The target is a resolvase/invertase-type recombinase catalytic domain-containing protein from unclassified Paracoccaceae.

Target sequence: MIIGYSRIALFQSQLEAEEQVAMLLNYGCLEEHIYQEQTAAQDLRGQLRLALNALRKGDKLVLCKLSALGSTLGELSAAFLEIDRKSADLVILDIGGLRMDSGQKTGQAMFKSLRELADLPHEVQREKKFEAVKAQRDVL

Starting minibinder: MDIEEIIEDVIEVVGSFKDKDLYEKVIDVIRRFKEDVDDDETEEVLVFILLLLYILSFKFNDEYSELLYFLYLKVKRILAEKRRRKR

In silico complex, binder last:
């Protein structure tokens, strides 16, 4: 099954949400299998929890951007761990205009590397600064 | 301009963090990833570098953020140029 997840920040518009949903639909997610929410970076992601709970072995969790999974390394690592424990694949549709799919050989190696790096101890919590810098860089 | 130059730049920036565990892990992750890709999978290496830079952005202070952002822009430029050639 292909499960889509879309998250936008509180400062983002509904046009941006519609663009993410369009990308998920174009990938092949059914509309009824797309989980959506708009949250502040520090808020709990309730729809992400539901999407992760719905994952089964062989399913794909599809995101537009990696940042949808969390705003700290701890949040990213926890999501990576749960996807891996479910024996599901992670698909990211837009990394510099390219995709990652952990169901493919090279994407599997990428996902393993991400999990190892995100699991390292010692995270600097600078979410407000990082979000501003990231927003500037992501426009490019 | 080539991918090896970008990898060397990433390693240099990470080395300047003065965090031996992070440096050794980054080197190890890069080495193992390159063993898993073929020589013609250059776009996959670029995607990997973008993901690496993103994760590293959580590990740095403001002084290093501009260096990582510069490398991110370098990778995006290479990707854009590569796509223009394919069309």
């Amino acid at each position: 099954m292909i499960i889509g997840y879309s998250r936008i920040a509180l400062f983002q518009s509904q046009l941006e949400a519609e663009e993410q949903v369009a990308m998920l639909l174009n990938y092949g997610c059914l509309e009824e299998h797309i989980y959506q929410e708009q949250t502040a970076a520090q808020d709990l992601r309730g729809q992400l929890r539901l999407a992760l709970n719905a994952l089964r072995k062989g399913d794909k969790l599809v995101l537009c951007k990696l940042s949808a999974l969390g705003s700290t390394l701890g949040e990213l690592s926890a999501a990576f761990l749960e996807i891996d424990r479910k024996s599901a694949d992670l698909v990211i549709l837009d990394i510099g205009g390219l995709r990652m799919d952990s169901g493919q050989k090279t994407g599997q190696a990428m996902f393993k590397s991400l999990r190892e790096l995100a699991d390292l101890p010692h995270e600097v919590q600078r979410e407000k600064k990082f979000e501003a810098v990231k927003a500037q860089r992501d426009v490019l | 301009m080539d991918i090896e130059e970008i990898i060397e730049d990433v390693i240099e920036v990470v080395g300047s963090f003065k965090d031996k565990d992070l440096y050794e892990k980054v080197i190890d992750v890069i080495r193992r990833f390159k063993e898993d890709v073929d020589d013609d999978e250059t776009e996959e290496v670029l995607v990997f570098i973008l993901l690496l830079l993103y994760i590293l952005s959580f590990k740095f202070n403001d002084e290093y953020s501009e260096l990582l952002y510069f490398l991110y822009l370098k990778v995006k430029r290479i990707l854009a140029e590569k796509r223009r050639r394919k069309r």

All structures and binding effects here are computed, not measured.

The binder with F33E+Y54D is predicted to be a weaker hit than the starting design, which stays the parent. Binder F33 lies against target A109 and M110, whereas glutamate only grazes M110. At binder position 54, aspartate keeps target L66 but loses S67, and the whole binder shifts. Both edits put a charge where a ring covered nonpolar surface, so either could be responsible.

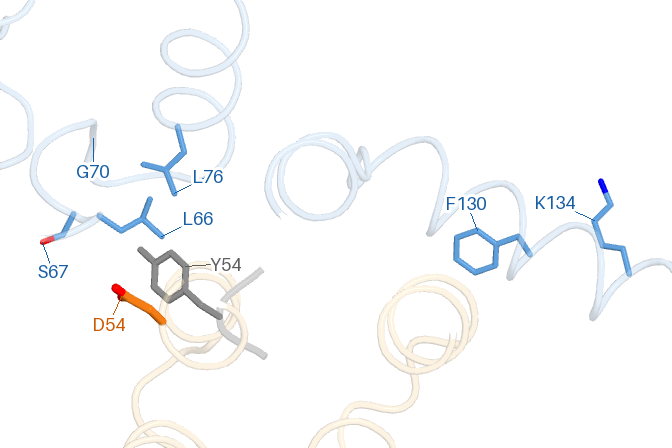
Close-up of Y54D near target L66 and S67, with the old side chain gray, the new one orange and target residues blue. In every panel, a dashed line is a polar contact in that particular model; the description keeps to bonds found in a majority of the models.

After E41R+L52Y, predicted binding is greatly reduced. In the parent, binder loop residue E41 only brushes target T106, and L52 in helix 3 only brushes target L117. The mutant cannot be placed reliably on the target, and such faint original contacts don't explain why.

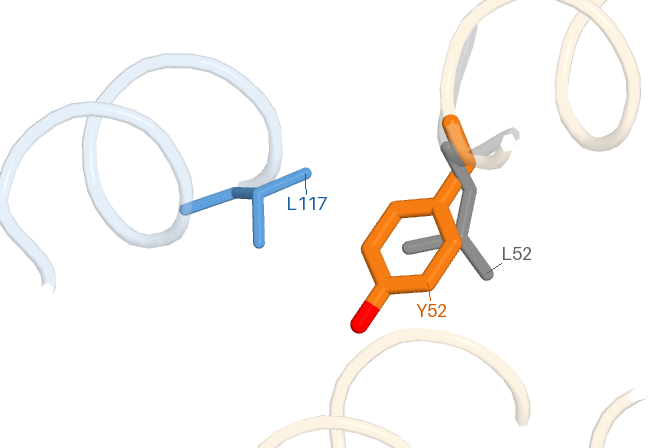
Close-up of L52Y beside target L117.

With R32V+I55V, computed binding worsens sharply. Valine at binder position 32, in helix 2, gives up the salt bridge to target E116. In helix 3, I55 reaches target L73, L114 and L117, while the shorter valine keeps only L114. Lost charge pairing and a less well filled hydrophobic patch may both contribute.

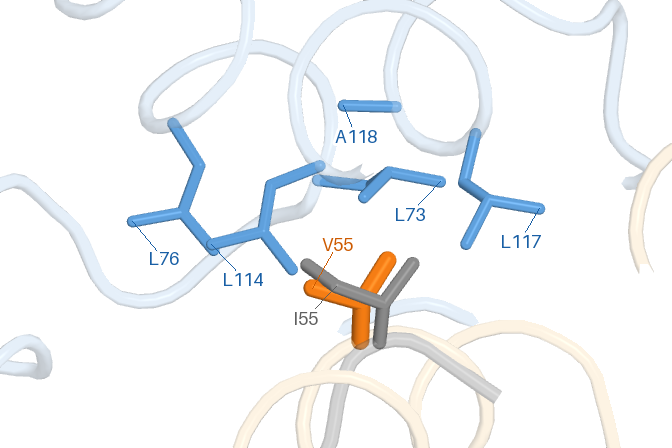
Close-up of I55V among target L73, L114 and L117.

After V29L+D62G, the binder is predicted to bind tighter, and this mutant becomes the parent. Leucine in helix 2 keeps valine's contacts with target S113 and L117 and extends to E116. Binder position 62, in a loop, hardly meets the target either way. The longer reach at 29 is a plausible cause, though glycine could also help the loop turn.

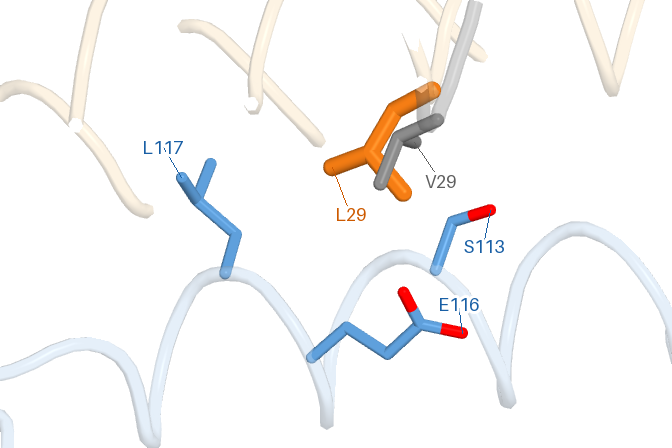
Close-up of V29L against target S113, E116 and L117.

The E41D+K59R+Y69F+L79Y mutant's affinity is estimated to be close to the parent's, so the parent stays. Like lysine, arginine at binder position 59 hydrogen bonds to the backbone of target L117 and L120, although it loses contact with L73. Binder F69 lacks the hydroxyl that bonded to target Q136, Y79 still meets target L98, and D41 makes no lasting contact. Preserving the backbone bonds may be what makes arginine acceptable.

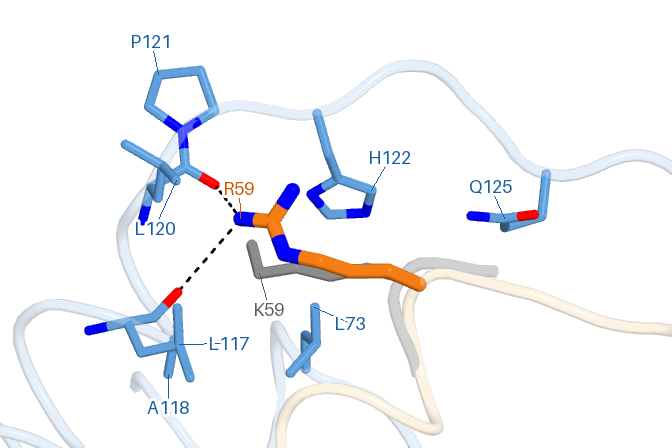
Close-up of K59R with target L73, L117, L120 and H122.

In the presence of E43L+E44L, predicted binding is much diminished, and no dependable complex emerges. These glutamates sit at the start of binder helix 3, E43 against target L98 and E44 just reaching T106 and M110. Leucine might seem to suit such neighbors, but acidic residues often stabilize a helix's first turn, so the cost could lie in the binder's own fold.

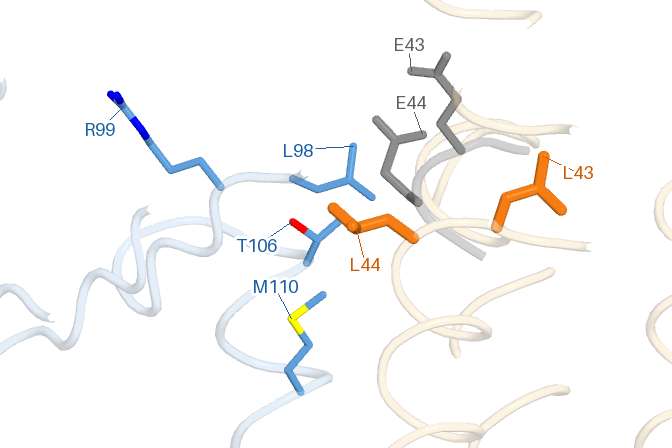
Close-up of E43L and E44L near target L98, T106 and M110.

The binder with V47L+F60L is predicted to be a comparable hit to the parent and is not carried forward. Leucine at binder position 47 keeps target I95, L98 and M110 and adds M100, while binder E43 loses L98. Position 60 gives up only a glancing contact with target R137. There seems to be room for more bulk at 47, without an evident reward.

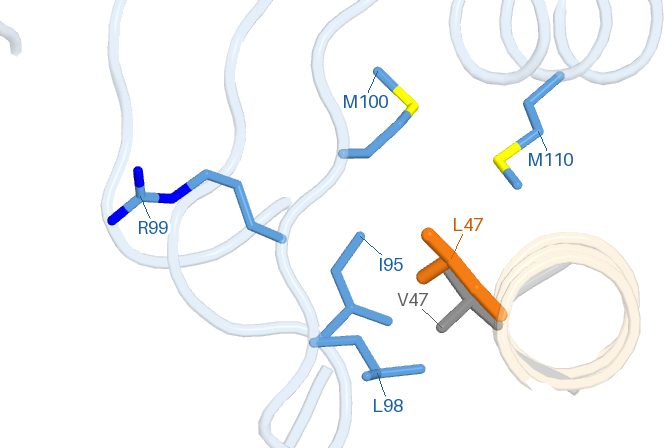
Close-up of V47L among target I95, L98, M100 and M110.

After L22V+L51A+F60L+Y72L, predicted binding is essentially unchanged, and the parent stays. Binder L51 lies among target I95, M110 and L114, and alanine retains only L114. Binder position 72 loses target L140, and 60 stays marginal. Meanwhile V22 adds target H122 to its L120 contact, and binder F33 and E41 pick up target T106, which may offset the losses.

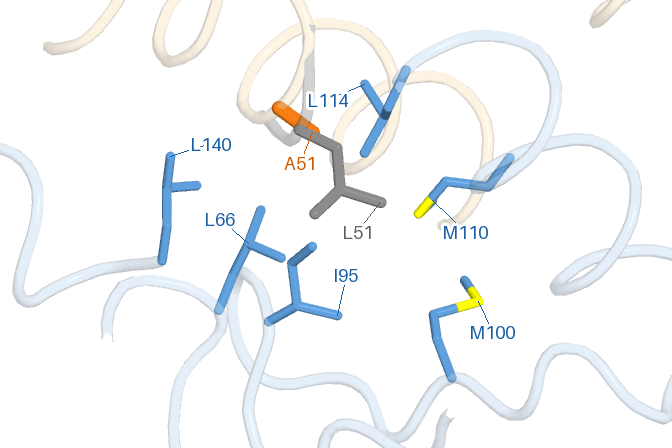
Close-up of L51A with target I95, M110 and L114.

With K25N+K59L, computed binding worsens. Asparagine at binder position 25 still touches target L120 but loses the salt bridge to E116. Leucine at 59 stays against target L73 and H122, yet its side chain cannot donate hydrogen bonds, and those to the L117 and L120 backbone disappear. Both lysines seem useful for their charged tips, though their effects can't be separated here.

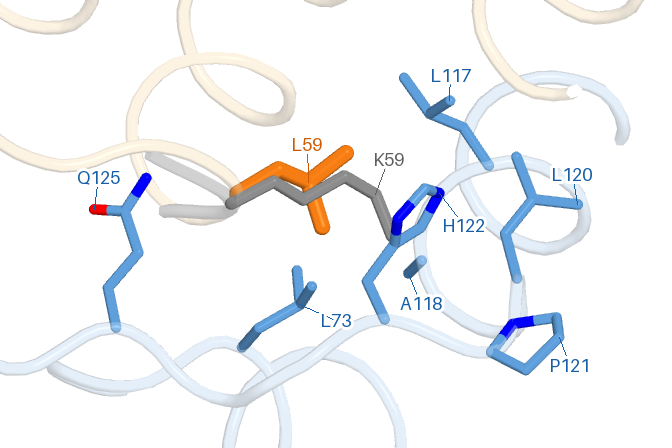
Close-up of K59L with target L73, L117, L120 and H122.

After L29I+F58Y, the binder is expected to bind far more loosely. Isoleucine at binder position 29 loses target E116. Binder F58, in helix 3, nestles against target S71, T72, L73, L76 and R137; tyrosine gains a hydrogen bond to the G70 backbone but loses R137, and binder K59 loses its bond to target L120. Accommodating the hydroxyl may disturb the neighborhood, or the branched isoleucine may fit poorly.

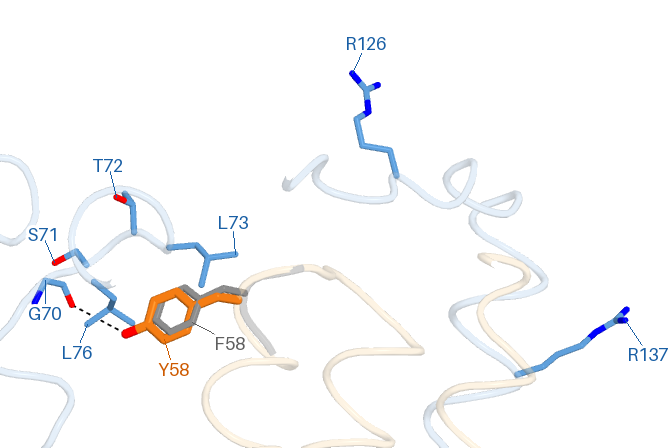
Close-up of F58Y with target G70, S71, T72, L73, L76 and R137.

The F48S+F58Y mutant's affinity is estimated to be far below the parent's, and its position on the target is uncertain. Serine removes the binder ring that covered target M110 and S113. Tyrosine at 58 again accompanies a large drop, which casts suspicion on it, but it has a disruptive-looking partner here.

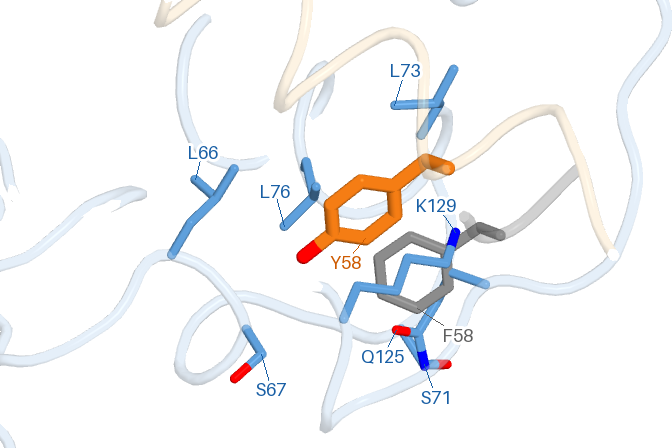
Close-up of F58Y near target S71, L73 and L76.

In the presence of R32Q+F33K+F58D+E66N, modelled binding is severely diminished, with no trustworthy arrangement to inspect. The edits remove the binder's charge at 32 that paired with target E116, put charges in place of the rings facing target M110 and L73, and alter E66, which lay against target F130. Burying charge against nonpolar surface is costly and probably contributes.

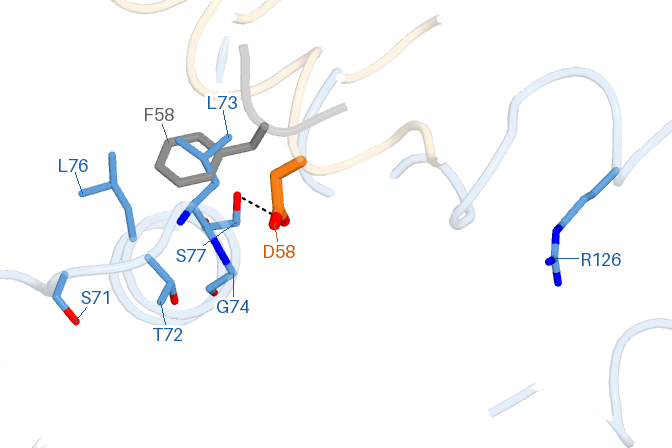
Close-up of F58D near target S71, T72, L73 and L76.

The binder with D36V+L79A is predicted to be a stronger hit and becomes the parent. At the end of binder helix 2, aspartate touches only target A109, while valine also settles against K105 and T106 and makes a backbone hydrogen bond with K105. In helix 4, alanine largely withdraws from target G96 and L98. Valine's nonpolar fit is the more visible explanation, but neither edit is tested alone.

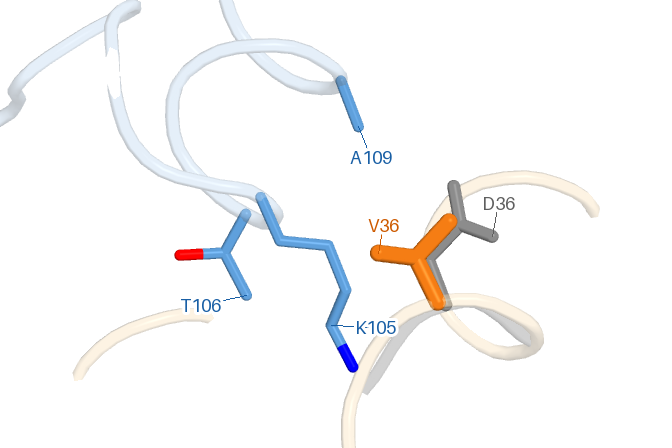
Close-up of D36V against target K105, T106 and A109.

After E41D+A80R, predicted binding is about the same, so neither edit is kept. Binder position 41 loses its faint touch on target T106, which binder E44 now hydrogen bonds. Arginine at 80 only skims target G96. Both positions lie at the fringe of the interface, consistent with little effect.

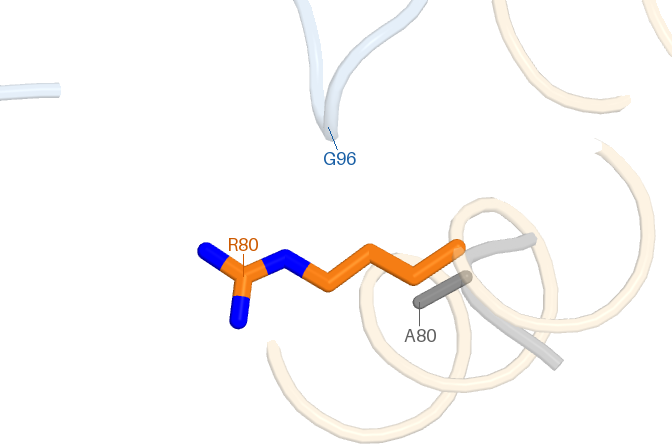
Close-up of A80R near target G96.

With K25H+L51I, computed binding worsens. Histidine at binder position 25 keeps target L120 but, being shorter and mostly neutral, forms no salt bridge to E116. Isoleucine at 51 trades target M110 for L66. Since the earlier L51A mutant holds level and the K25N mutant also falls, I lean toward the lost salt bridge as the cause.

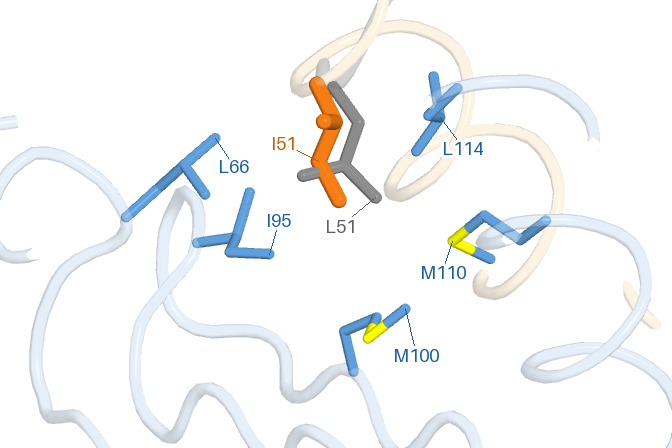
Close-up of L51I among target L66, I95, M100, M110 and L114.

After L56F+N61L+Y72W+K76S, the binder is predicted to bind much more loosely, and no convincing complex is found. In the parent, binder L56 touches target L117, N61 hydrogen bonds to the target Q125 backbone, and Y72 and K76 meet target L140 and G96. Leucine's side chain cannot make asparagine's bond, and the larger rings may crowd their sites, but the cause remains open.

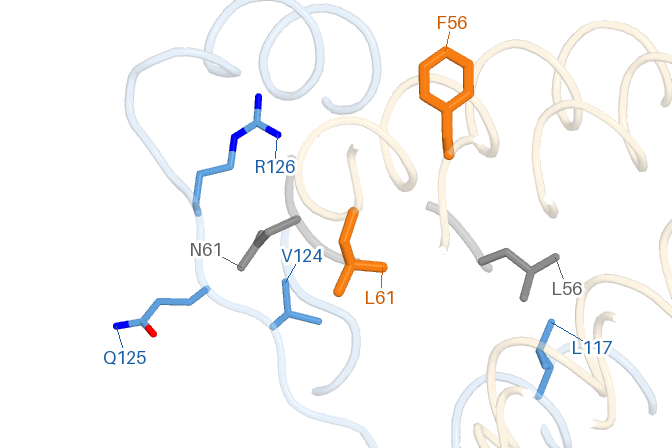
Close-up of N61L and L56F near target L117 and Q125, with the mutant laid onto the parent's pose.

The L29A+R32Q+L51K+R83N mutant's affinity is estimated to be much lower than the parent's, again without a reliable placement. Lysine at binder position 51 would bring a charge among target I95, M100, M110 and L114, plausibly a harsher change than shrinking to alanine. The other edits shorten binder L29, neutralize R32 opposite target E116, and replace the arginine bonded to the target G97 backbone.

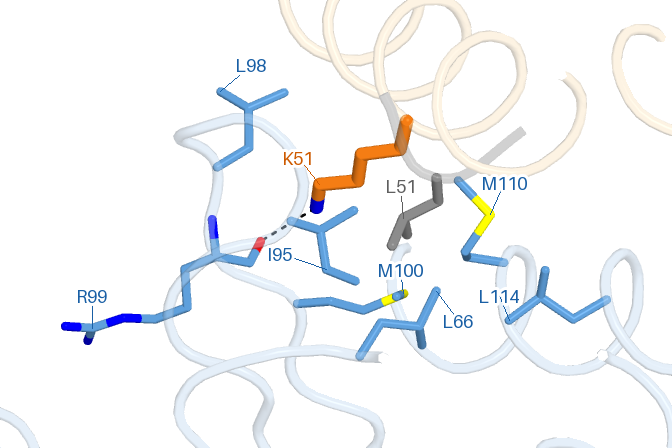
Close-up of L51K among target I95, M100, M110 and L114.

In the presence of L22V+V47A+F70E+A80R, predicted binding is enhanced, and this mutant becomes the parent. Binder V22 keeps target L120, and A47 keeps target L98 and M110 while losing I95. Positions 70 and 80 have no persistent target contact before or after, and binder Y69 loses its hydrogen bond to target Q136. The contacts don't account for the gain.

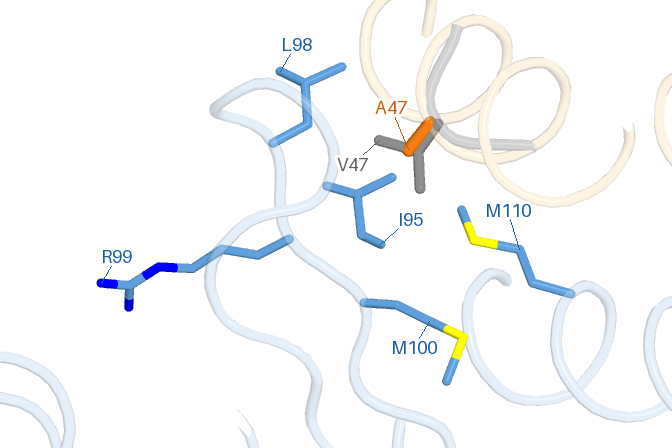
Close-up of V47A with target I95, L98 and M110.

The binder with R32N+F33T+L51M+I55L is predicted to be a far weaker hit than the parent. Binder N32 loses the salt bridge to target E116, and T33 only grazes target A109, where the ring covered T106, A109 and M110. Binder M51 loses target L114, while L55 trades target F80 and A118 for S113 and L114. Helix 2 gives up much of its contact, though the helix 3 edits may matter too.

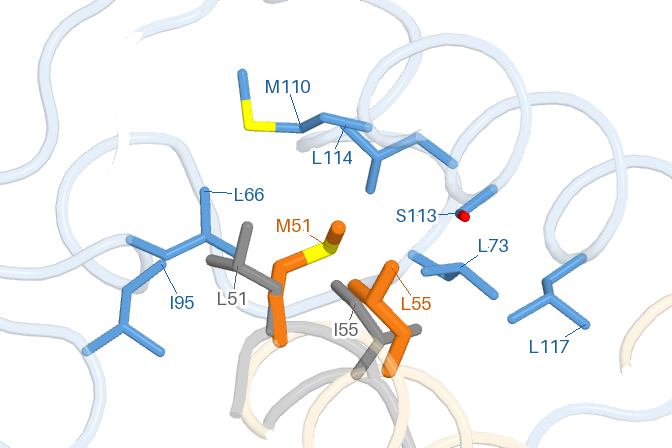
Close-up of I55L and L51M with target L73, I95, M110, S113, L114 and L117.

The best design overall carries L22V+V29L+D36V+V47A+D62G+F70E+L79A+A80R. It is predicted to bind far better than the start, with a confidently modelled interface.

Final sequence: MDIEEIIEDVIEVVGSFKDKDVYEKVIDLIRRFKEVVDDDETEEVLAFILLLLYILSFKFNGEYSELLYELYLKVKRIAREKRRRKR

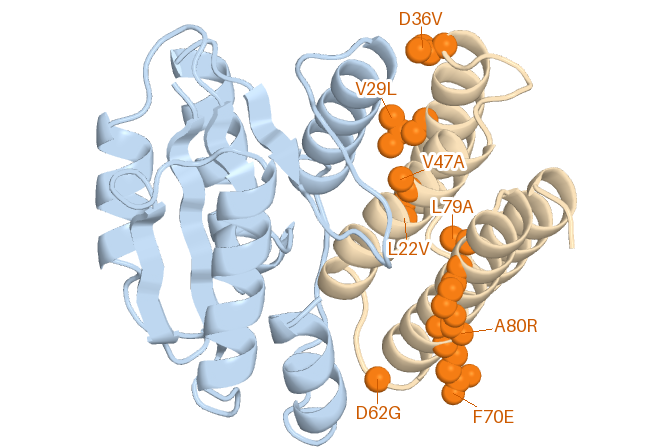
The whole final complex, with the target pale blue, the binder pale orange and side chains that differ from the start as orange spheres.

What the predictions favor for this target is nonpolar coverage from binder helices 2 and 3, with a few polar anchors. Every mutant combines edits, so the individual preferences are inferences. In helix 2, they favor leucine at 29 against target L117, phenylalanine at 33 over A109 and M110, and valine at 36 by K105 and T106. In helix 3, they favor keeping F48, Y54, I55 and F58, the last two against target L73. Binder position 51 seems to suit leucine, with alanine tolerated in one combination, and 47 accepts nonpolar side chains from alanine to leucine.

The favored anchors are binder K25 and R32 paired with target E116, and lysine or arginine at 59 bonding to the target's L117 and L120 backbone. Binder N61, which bonds to the target Q125 backbone, and the E43 and E44 pair also look worth keeping.

The predictions argue against charges at binder positions 33, 51, 54 and 58, against removing the positive charge at 25, 32 or 59, and against even conservative swaps at 55 and 58. Binder positions 22, 60, 79 and 80 look more forgiving.